Student: How does the starting nanobody sit on its target, a bacterial DUF6538 domain-containing protein?

Target: MSKMGRLVRGGNVYYHRASIPADIKDSYPKSEKTFSLKTRDYREAVKLVRVAAVEVDLKFEEHRRKIAGQRLVQQARAVVEAEQRATKT

Starting nanobody: QVQLQESGGGLVQAGGSLRLSCAASGSTISGYFVGWYRQAPGKQRELVAVILSVVTDYADSVKGRFTISRDNAKNTVYLQMDSLRPEDTAVYYCNAFDLDEKSPEYWGQGTQVTVSS

In silico complex, binder last:
Amino acid sequence: MSKMGRLVRGGNVYYHRASIPADIKDSYPKSEKTFSLKTRDYREAVKLVRVAAVEVDLKFEEHRRKIAGQRLVQQARAVVEAEQRATKT
Amino acid sequence: QVQLQESGGGLVQAGGSLRLSCAASGSTISGYFVGWYRQAPGKQRELVAVILSVVTDYADSVKGRFTISRDNAKNTVYLQMDSLRPEDTAVYYCNAFDLDEKSPEYWGQGTQVTVSS
């Protein structure tokens, strides 16, 4: 879906709404990224939602890098532990 | 508990430049939406420029002439206005809000920009 698929109307006010991507959903603190754009004007909302969508996607990517870093540390520990066990007789 | 104060407005000849400032007090606005709006007499308020973190966008009528920026150390957002035209004449307001759904929206008092031909 395009960035415009995140623009939703609640009553008379526009919102940004996005589902959390599946690959980070279990570790993300919220079930969706939804907030008011504080405007009733469609043309304003379009500008705001485009800016919001970019920032939200940057935050999702930041979260991905955090998870990837934690997995690399866990993998490194598992290799070290396996090597230590392999050198025992 | 955020207070916004605009400054930098004034009278300028067409083709000239002005820099508007939106200084925030009370709390940092470094993670907020900050927008510049303008309203000419008898017209609806319109969004001119917006910044969130480092991402910006502009009204088509000001692209290439206006630049929004922020200085987080001074808790201030700027609007650099170049190649000013008489149709840019308006009261300019800064607006800020956090992405938190319960956070209020904040407005400054406005600063007048008048562009003479």
């Amino acid at each position: 879906m395009s960035k415009m698929g995140r623009l939703v109307r609640g009553g008379n006010v526009y919102y940004h709404r996005a589902s959390i991507p599946a690959d980070i959903k279990d570790s993300y603190p919220k079930s969706e990224k939804t907030f008011s754009l504080k405007t009733r004007d469609y043309r304003e909302a379009v500008k705001l939602v485009r800016v919001a969508a970019v920032e939200v996607d940057l935050k999702f990517e930041e979260h991905r890098r955090k998870i990837a870093g934690q997995r690399l540390v866990q993998q490194a520990r598992a290799v070290v532990e396996a090597e230590q066990r392999a050198t025992k007789t | 508990q955020v207070q916004l104060q605009e400054s930098g407005g004034g009278l300028v000849q067409a083709g000239g430049s002005l820099r508007l400032s939106c200084a925030a007090s009370g709390s940092t606005i470094s993670g907020y939406f900050v927008g510049w709006y303008r309203q000419a007499p008898g017209k609806q308020r319109e969004l001119v420029a917006v910044i969130l973190s480092v991402v910006t966008d502009y009204a088509d009528s000001v692209k290439g002439r206006f630049t929004i920026s922020r200085d987080n150390a001074k808790n201030t957002v700027y609007l650099q206005m170049d190649s000013l035209r008489p149709e840019d004449t308006a009261v300019y307001y800064c607006n800020a809000f956090d992405l938190d759904e319960k956070s209020p929206e904040y407005w400054g008092q406005g600063t007048q920009v008048t562009v003479s031909s």

Tutor: The structures and binding effects here are plausible, but they are computed, not measured. With each chain numbered sequentially, the binder's Phe33 in CDR1 rests against the target's Leu37, Leu48, Val51 and Ala52. CDR2 follows a target helix from Lys47 to Glu55, CDR3 meets target Phe35, Leu37 and Lys38, and framework Arg45 forms a salt bridge with target Glu44.

Student: The first step makes two substitutions in the binder, F97L and L99F. What happens?

Tutor: It ranks worse than the start. Originally, Phe97 lies against target Leu37 and Lys38, and Leu99 against target Phe35. The variant has no reliable pose, so its contacts are unknown, but moving the ring may spoil the fit.

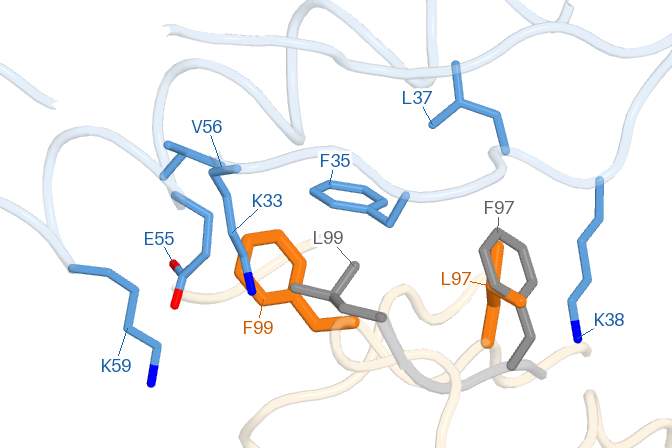
F97L and L99F near target Phe35, Leu37 and Lys38, with old side chains gray, new ones orange and target residues blue. Each close-up shows one of several predicted models, with close polar atoms joined by dashes; the description keeps to bonds found in a majority of the models.

Student: What about S53F with S103E?

Tutor: Predicted affinity falls. Ser53 touches target Glu55, and Ser103 makes a backbone hydrogen bond to target Lys38. Both replacements are larger and might crowd those sites, though their placement is uncertain.

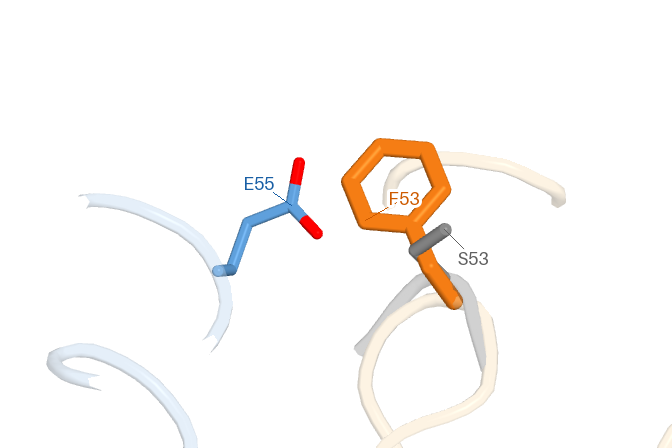
S53F beside target Glu55.

Student: And S53Y with F97S?

Tutor: That ranks far worse, with no dependable pose. Serine cannot cover target Leu37 and Lys38 as a ring does, and tyrosine adds bulk by target Glu55. Either could be responsible.

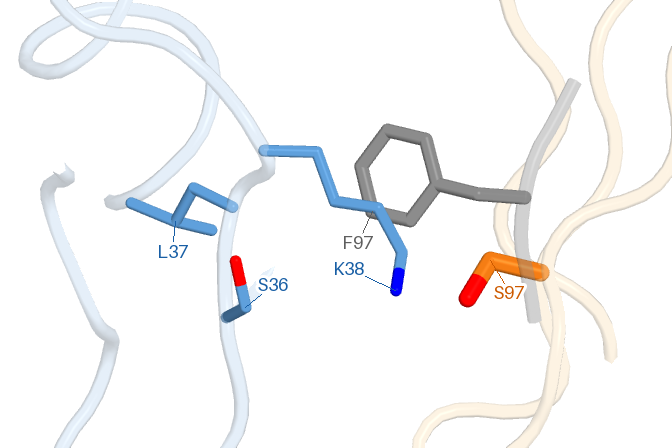
F97S near target Ser36, Leu37 and Lys38.

Student: How do F33T and D57I fare?

Tutor: Predicted binding is greatly reduced, and the pose is unresolved. Asp57 only grazes target Lys47, Arg50 and Val51, whereas Phe33 covers a hydrophobic patch. Threonine may be too small for that patch, though removing the acid could also matter.

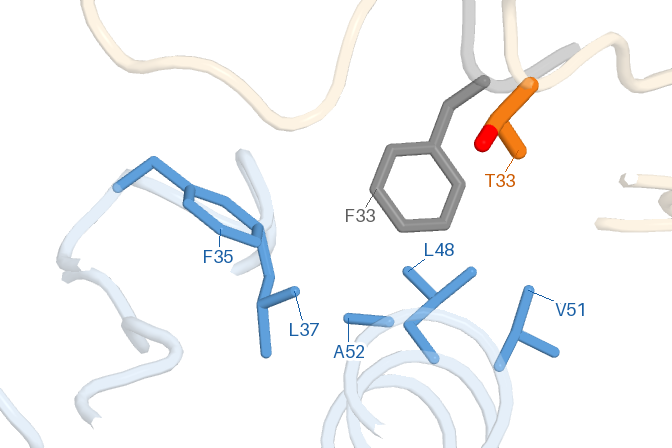
F33T facing target Leu37, Leu48, Val51 and Ala52.

Student: Next is Y58K with E105D.

Tutor: The pair ranks worse. Tyr58 hydrogen-bonds through the backbone to target Lys47, and Glu105 rests on target Lys38. A new lysine might repel Lys47, but there is no trustworthy pose to check.

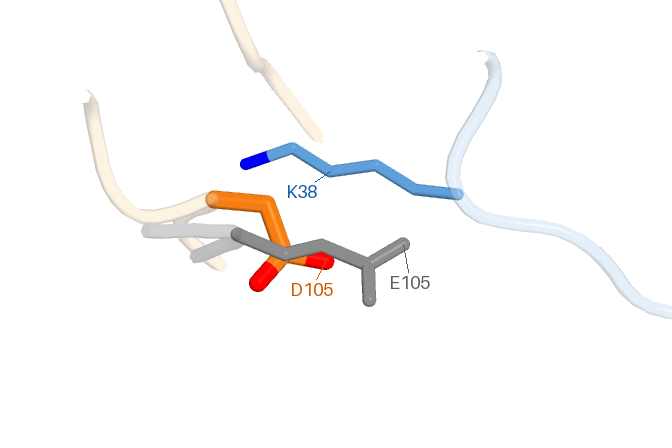
E105D beside target Lys38.

Student: What do S53L and A59V do?

Tutor: Predicted affinity falls, and the arrangement is uncertain. Leucine puts a greasy group where Ser53 meets target Glu55, perhaps a poor match. Valine enlarges a residue that only brushes target Lys47.

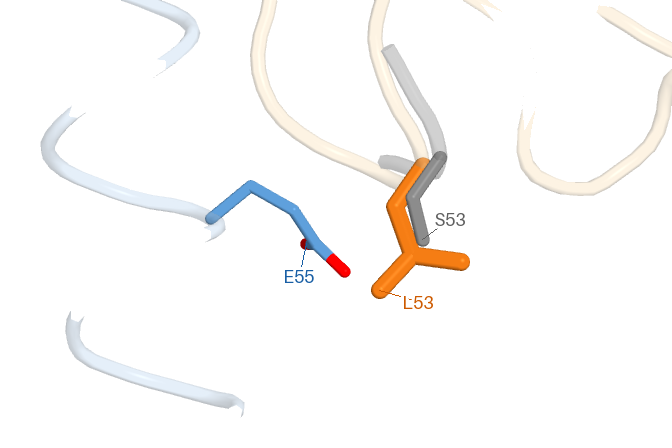
S53L next to target Glu55.

Student: Suppose the substitutions are S53D and F97M.

Tutor: Predicted binding is reduced. Aspartate could repel target Glu55, and flexible methionine may cover target Leu37 less well than a flat ring. Without a settled pose, both remain inferences.

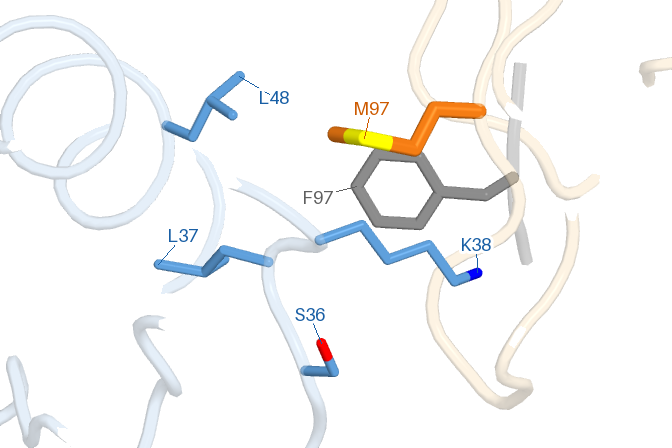
F97M near target Leu37, Lys38 and Leu48.

Student: What about two tyrosines, F33Y and D57Y?

Tutor: This ranks worse, again without a reliable pose. Tyr33 would bring a hydroxyl to the target's hydrophobic patch, and Tyr57 would remove a negative charge near target Lys47 and Arg50.

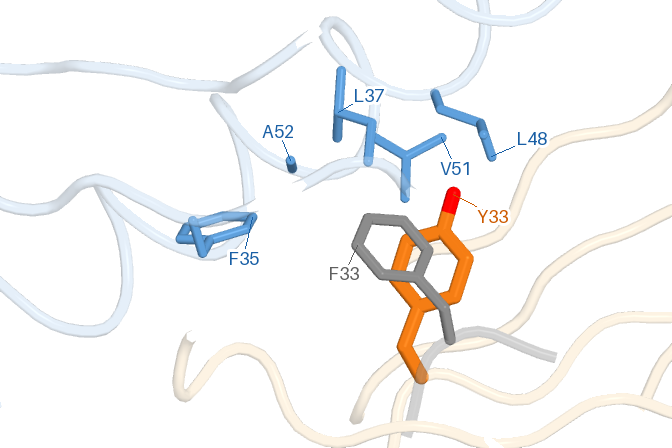
F33Y facing target Leu37, Leu48, Val51 and Ala52.

Student: And D57Q with S103W?

Tutor: Predicted affinity falls sharply, and no clear pose emerges. Glutamine neutralizes that same acid, while tryptophan may be too big where the binder's backbone approaches target Lys38.

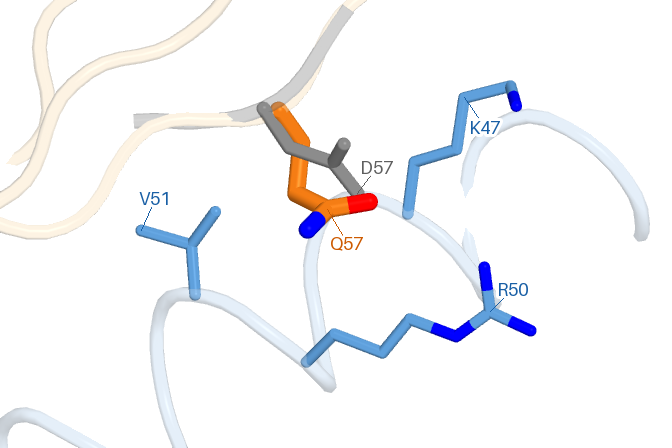
D57Q near target Lys47, Arg50 and Val51.

Student: How does L99T with S103G compare?

Tutor: It ranks better and replaces the start as the current lead. Thr99 still lies on target Phe35, and Gly103 keeps the backbone hydrogen bond to target Lys38. Those unchanged contacts don't explain the gain, though smaller residues may let CDR3 settle more comfortably.

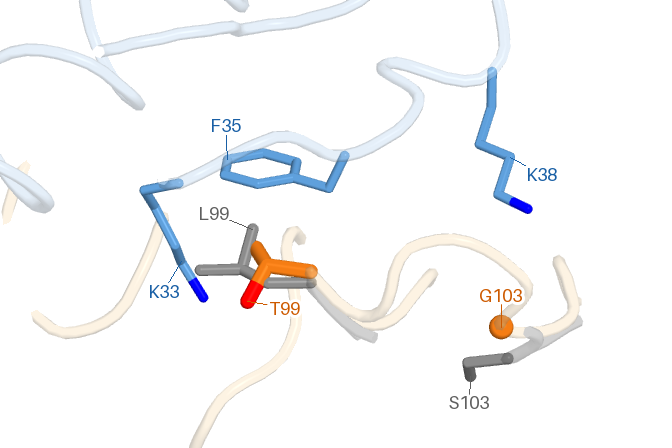
L99T and S103G near target Lys33, Phe35 and Lys38.

Student: From that lead, what do F33W and T56L give?

Tutor: Predicted binding is greatly reduced. In the lead, Phe33 also reaches target Phe35. Trp33 retains most of the patch but loses target Val51, and Leu56 gives up Thr56's light touch on it. Binder residues 53 to 55 gain backbone hydrogen bonds to target Glu55, but binder Leu47 and Val50 lose their packing on the helix. The larger ring may be displacing the nanobody.

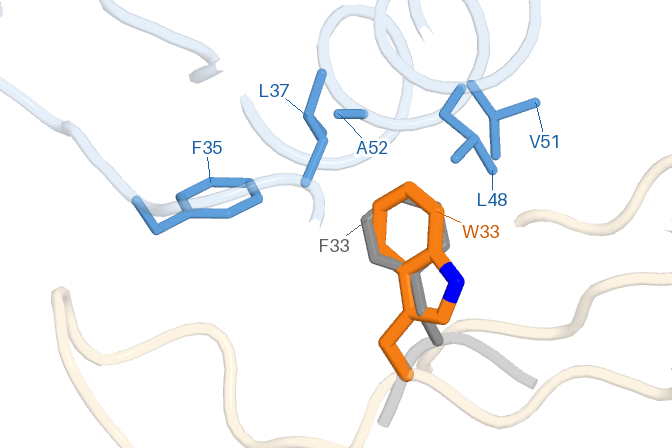
F33W among target Phe35, Leu37, Leu48, Val51 and Ala52.

Student: What if F33W comes with E105Q?

Tutor: That ranks far worse too, with an uncertain pose. Glutamine removes the negative charge beside target Lys38. Tryptophan is common to both steps, which casts suspicion on it without isolating it.

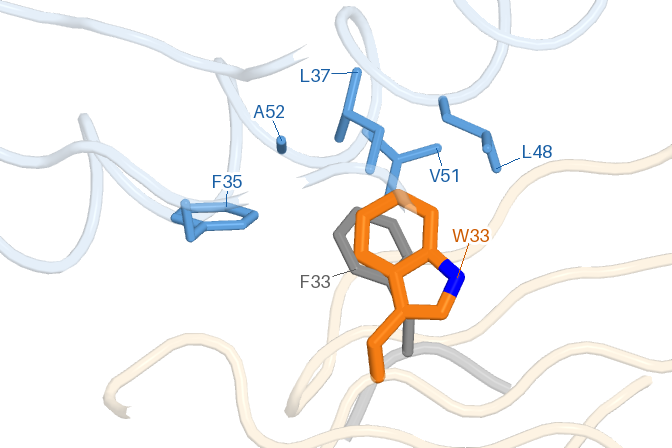
F33W against target Phe35, Leu48, Val51 and Ala52.

Student: Now T99V and G103W?

Tutor: Predicted affinity drops steeply. Val99 stays on target Phe35, but Trp103 loses the backbone bond to target Lys38, and Ser53 loses a hydrogen bond it makes to target Glu55 in the lead. Binder Asp100 gains a salt bridge to target Lys33, and Glu101 reaches target Phe35 and Ser36. CDR3 seems to rearrange, with the new contacts failing to compensate.

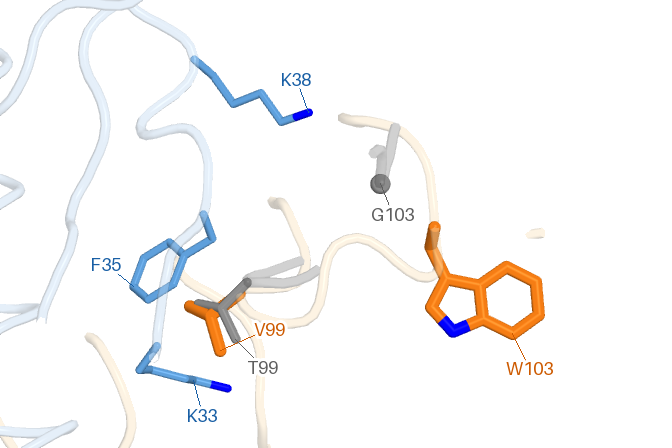
T99V and G103W near target Lys33, Phe35 and Lys38.

Student: What comes of V54T with E105D?

Tutor: Predicted binding is improved, and both carry into the current lead. Val54 has no stable contact, whereas polar Thr54 just reaches target Glu55. Asp105 stays against target Lys38. Elsewhere, binder Val50 gains packing on target Val51, and Asp100 forms a salt bridge with target Lys33. E105D also appears in the poorer Y58K variant, so its effect cannot be read from either pair alone.

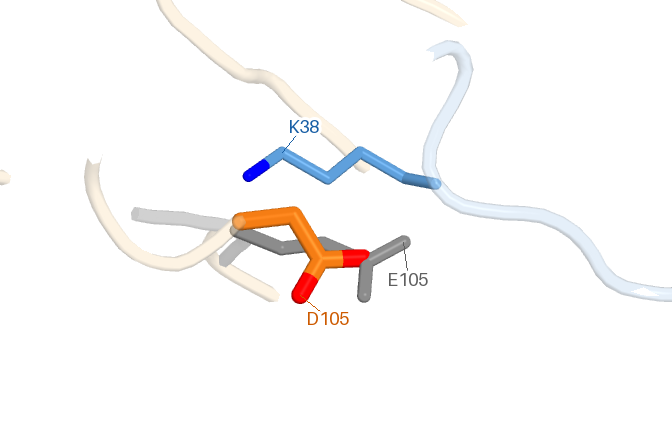
E105D alongside target Lys38.

Student: And T99Y with E101D?

Tutor: It ranks worse than the current lead. Tyr99 keeps the contact with target Phe35, Asp101 newly skims target Lys38, and Phe33 picks up target Leu37. However, binder Val50 loses its packing on target Val51, as do Ser53 and Val55 on target Glu55. Bulk in CDR3 may be loosening CDR2.

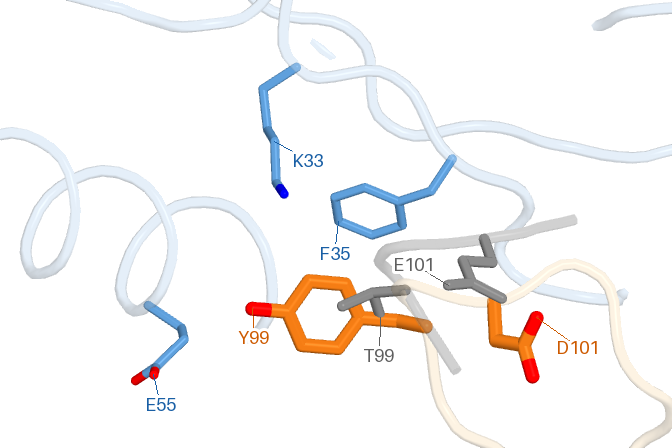
T99Y and E101D with target Lys33, Phe35 and Glu55.

Student: What about T99R with D105W?

Tutor: Predicted affinity falls a long way, leaving no dependable pose. Arginine puts a long, positive side chain by target Phe35, near Lys33, and tryptophan replaces the acid against target Lys38. Size and charge could both contribute.

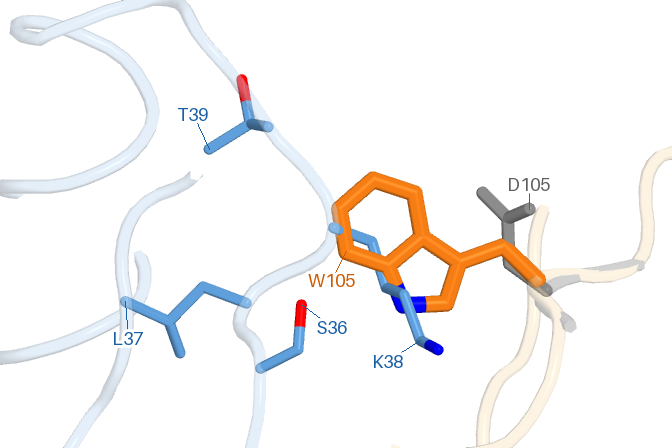
D105W near target Leu37, Lys38 and Thr39, with the variant laid onto the earlier design's pose.

Student: How do L52Y and S53G turn out?

Tutor: They rank better and join the current lead. Leu52 touches only target Glu55 in the previous lead, while Tyr52 also spans target Phe35 and Ala52. Gly53 gives up serine's hydrogen bond and scarcely contacts Glu55, but Thr54 now bonds to it through both backbone and side chain. Binder Asp57 also settles against target Val51. Plausibly the ring adds coverage while glycine lets the loop adjust.

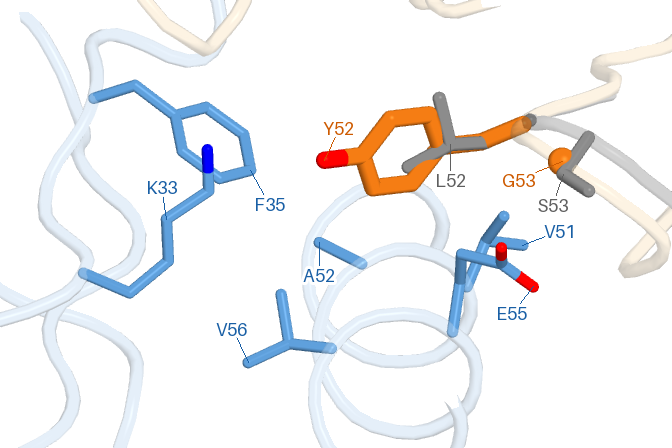
L52Y and S53G near target Phe35, Ala52 and Glu55.

Student: And F33I with V55L?

Tutor: Predicted binding is greatly reduced, and the pose is unclear. Isoleucine is hydrophobic but lacks Phe33's broad face for target Phe35, Leu48, Val51 and Ala52. Leucine may also fit poorly where binder Val55 meets target Val51, Val54 and Glu55.

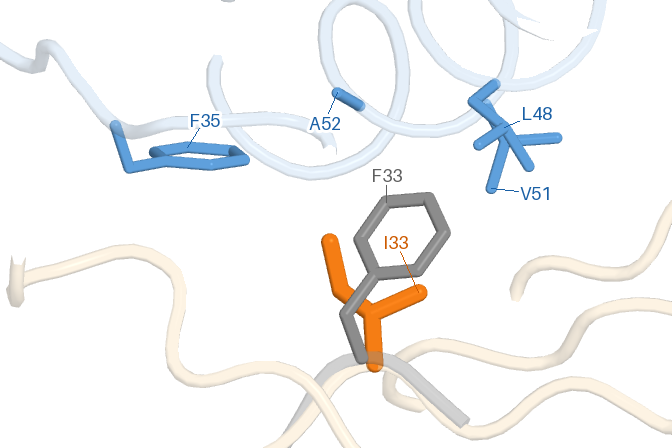
F33I near target Phe35, Leu48, Val51 and Ala52, with the variant laid onto the earlier design's pose.

Student: Which design is best overall?

Tutor: The one carrying L52Y, S53G, V54T, L99T, S103G and E105D. It ranks far better than the start, and its interface is predicted with confidence.

Final nanobody: QVQLQESGGGLVQAGGSLRLSCAASGSTISGYFVGWYRQAPGKQRELVAVIYGTVTDYADSVKGRFTISRDNAKNTVYLQMDSLRPEDTAVYYCNAFDTDEKGPDYWGQGTQVTVSS

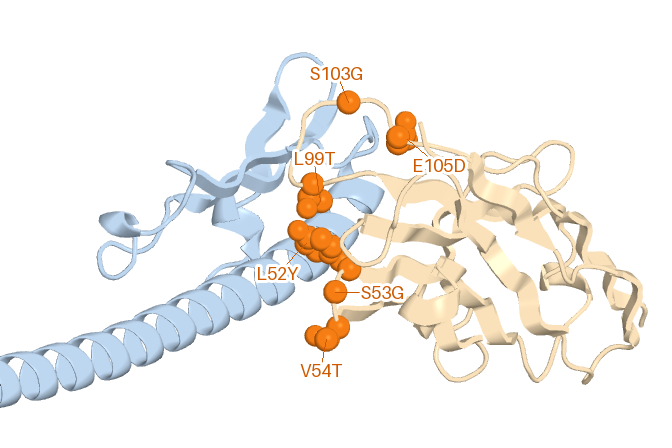
The final complex, with the target pale blue, the binder pale orange and side chains that differ from the start as orange spheres.

Student: So what does this target want from a binder?

Tutor: The predictions favor aromatic cover for its hydrophobic face. Binder Phe33 sits on target Phe35, Leu48, Val51 and Ala52, flanked by Tyr52 and by Phe97, which reaches target Leu37 and Lys38. Binder Leu47, Val50 and Val55 add aliphatic packing along the helix.

Around that core, they favor polar partners for the target's charges. Binder Arg45 pairs with target Glu44, Thr54 with Glu55, Asp57 with Lys47, and Thr99 and Asp100 with Lys33. Binder Asp105 lies against target Lys38, while Tyr58 and Gly103 make backbone bonds to target Lys47 and Lys38, respectively.

Substitutions come in pairs throughout, so single-position lessons are inferences. Still, the predictions favor glycine at binder positions 53 and 103 and threonine at 99. They argue against bulk at those sites, replacing Phe33 or Phe97, and removing the acids at 57 and 105.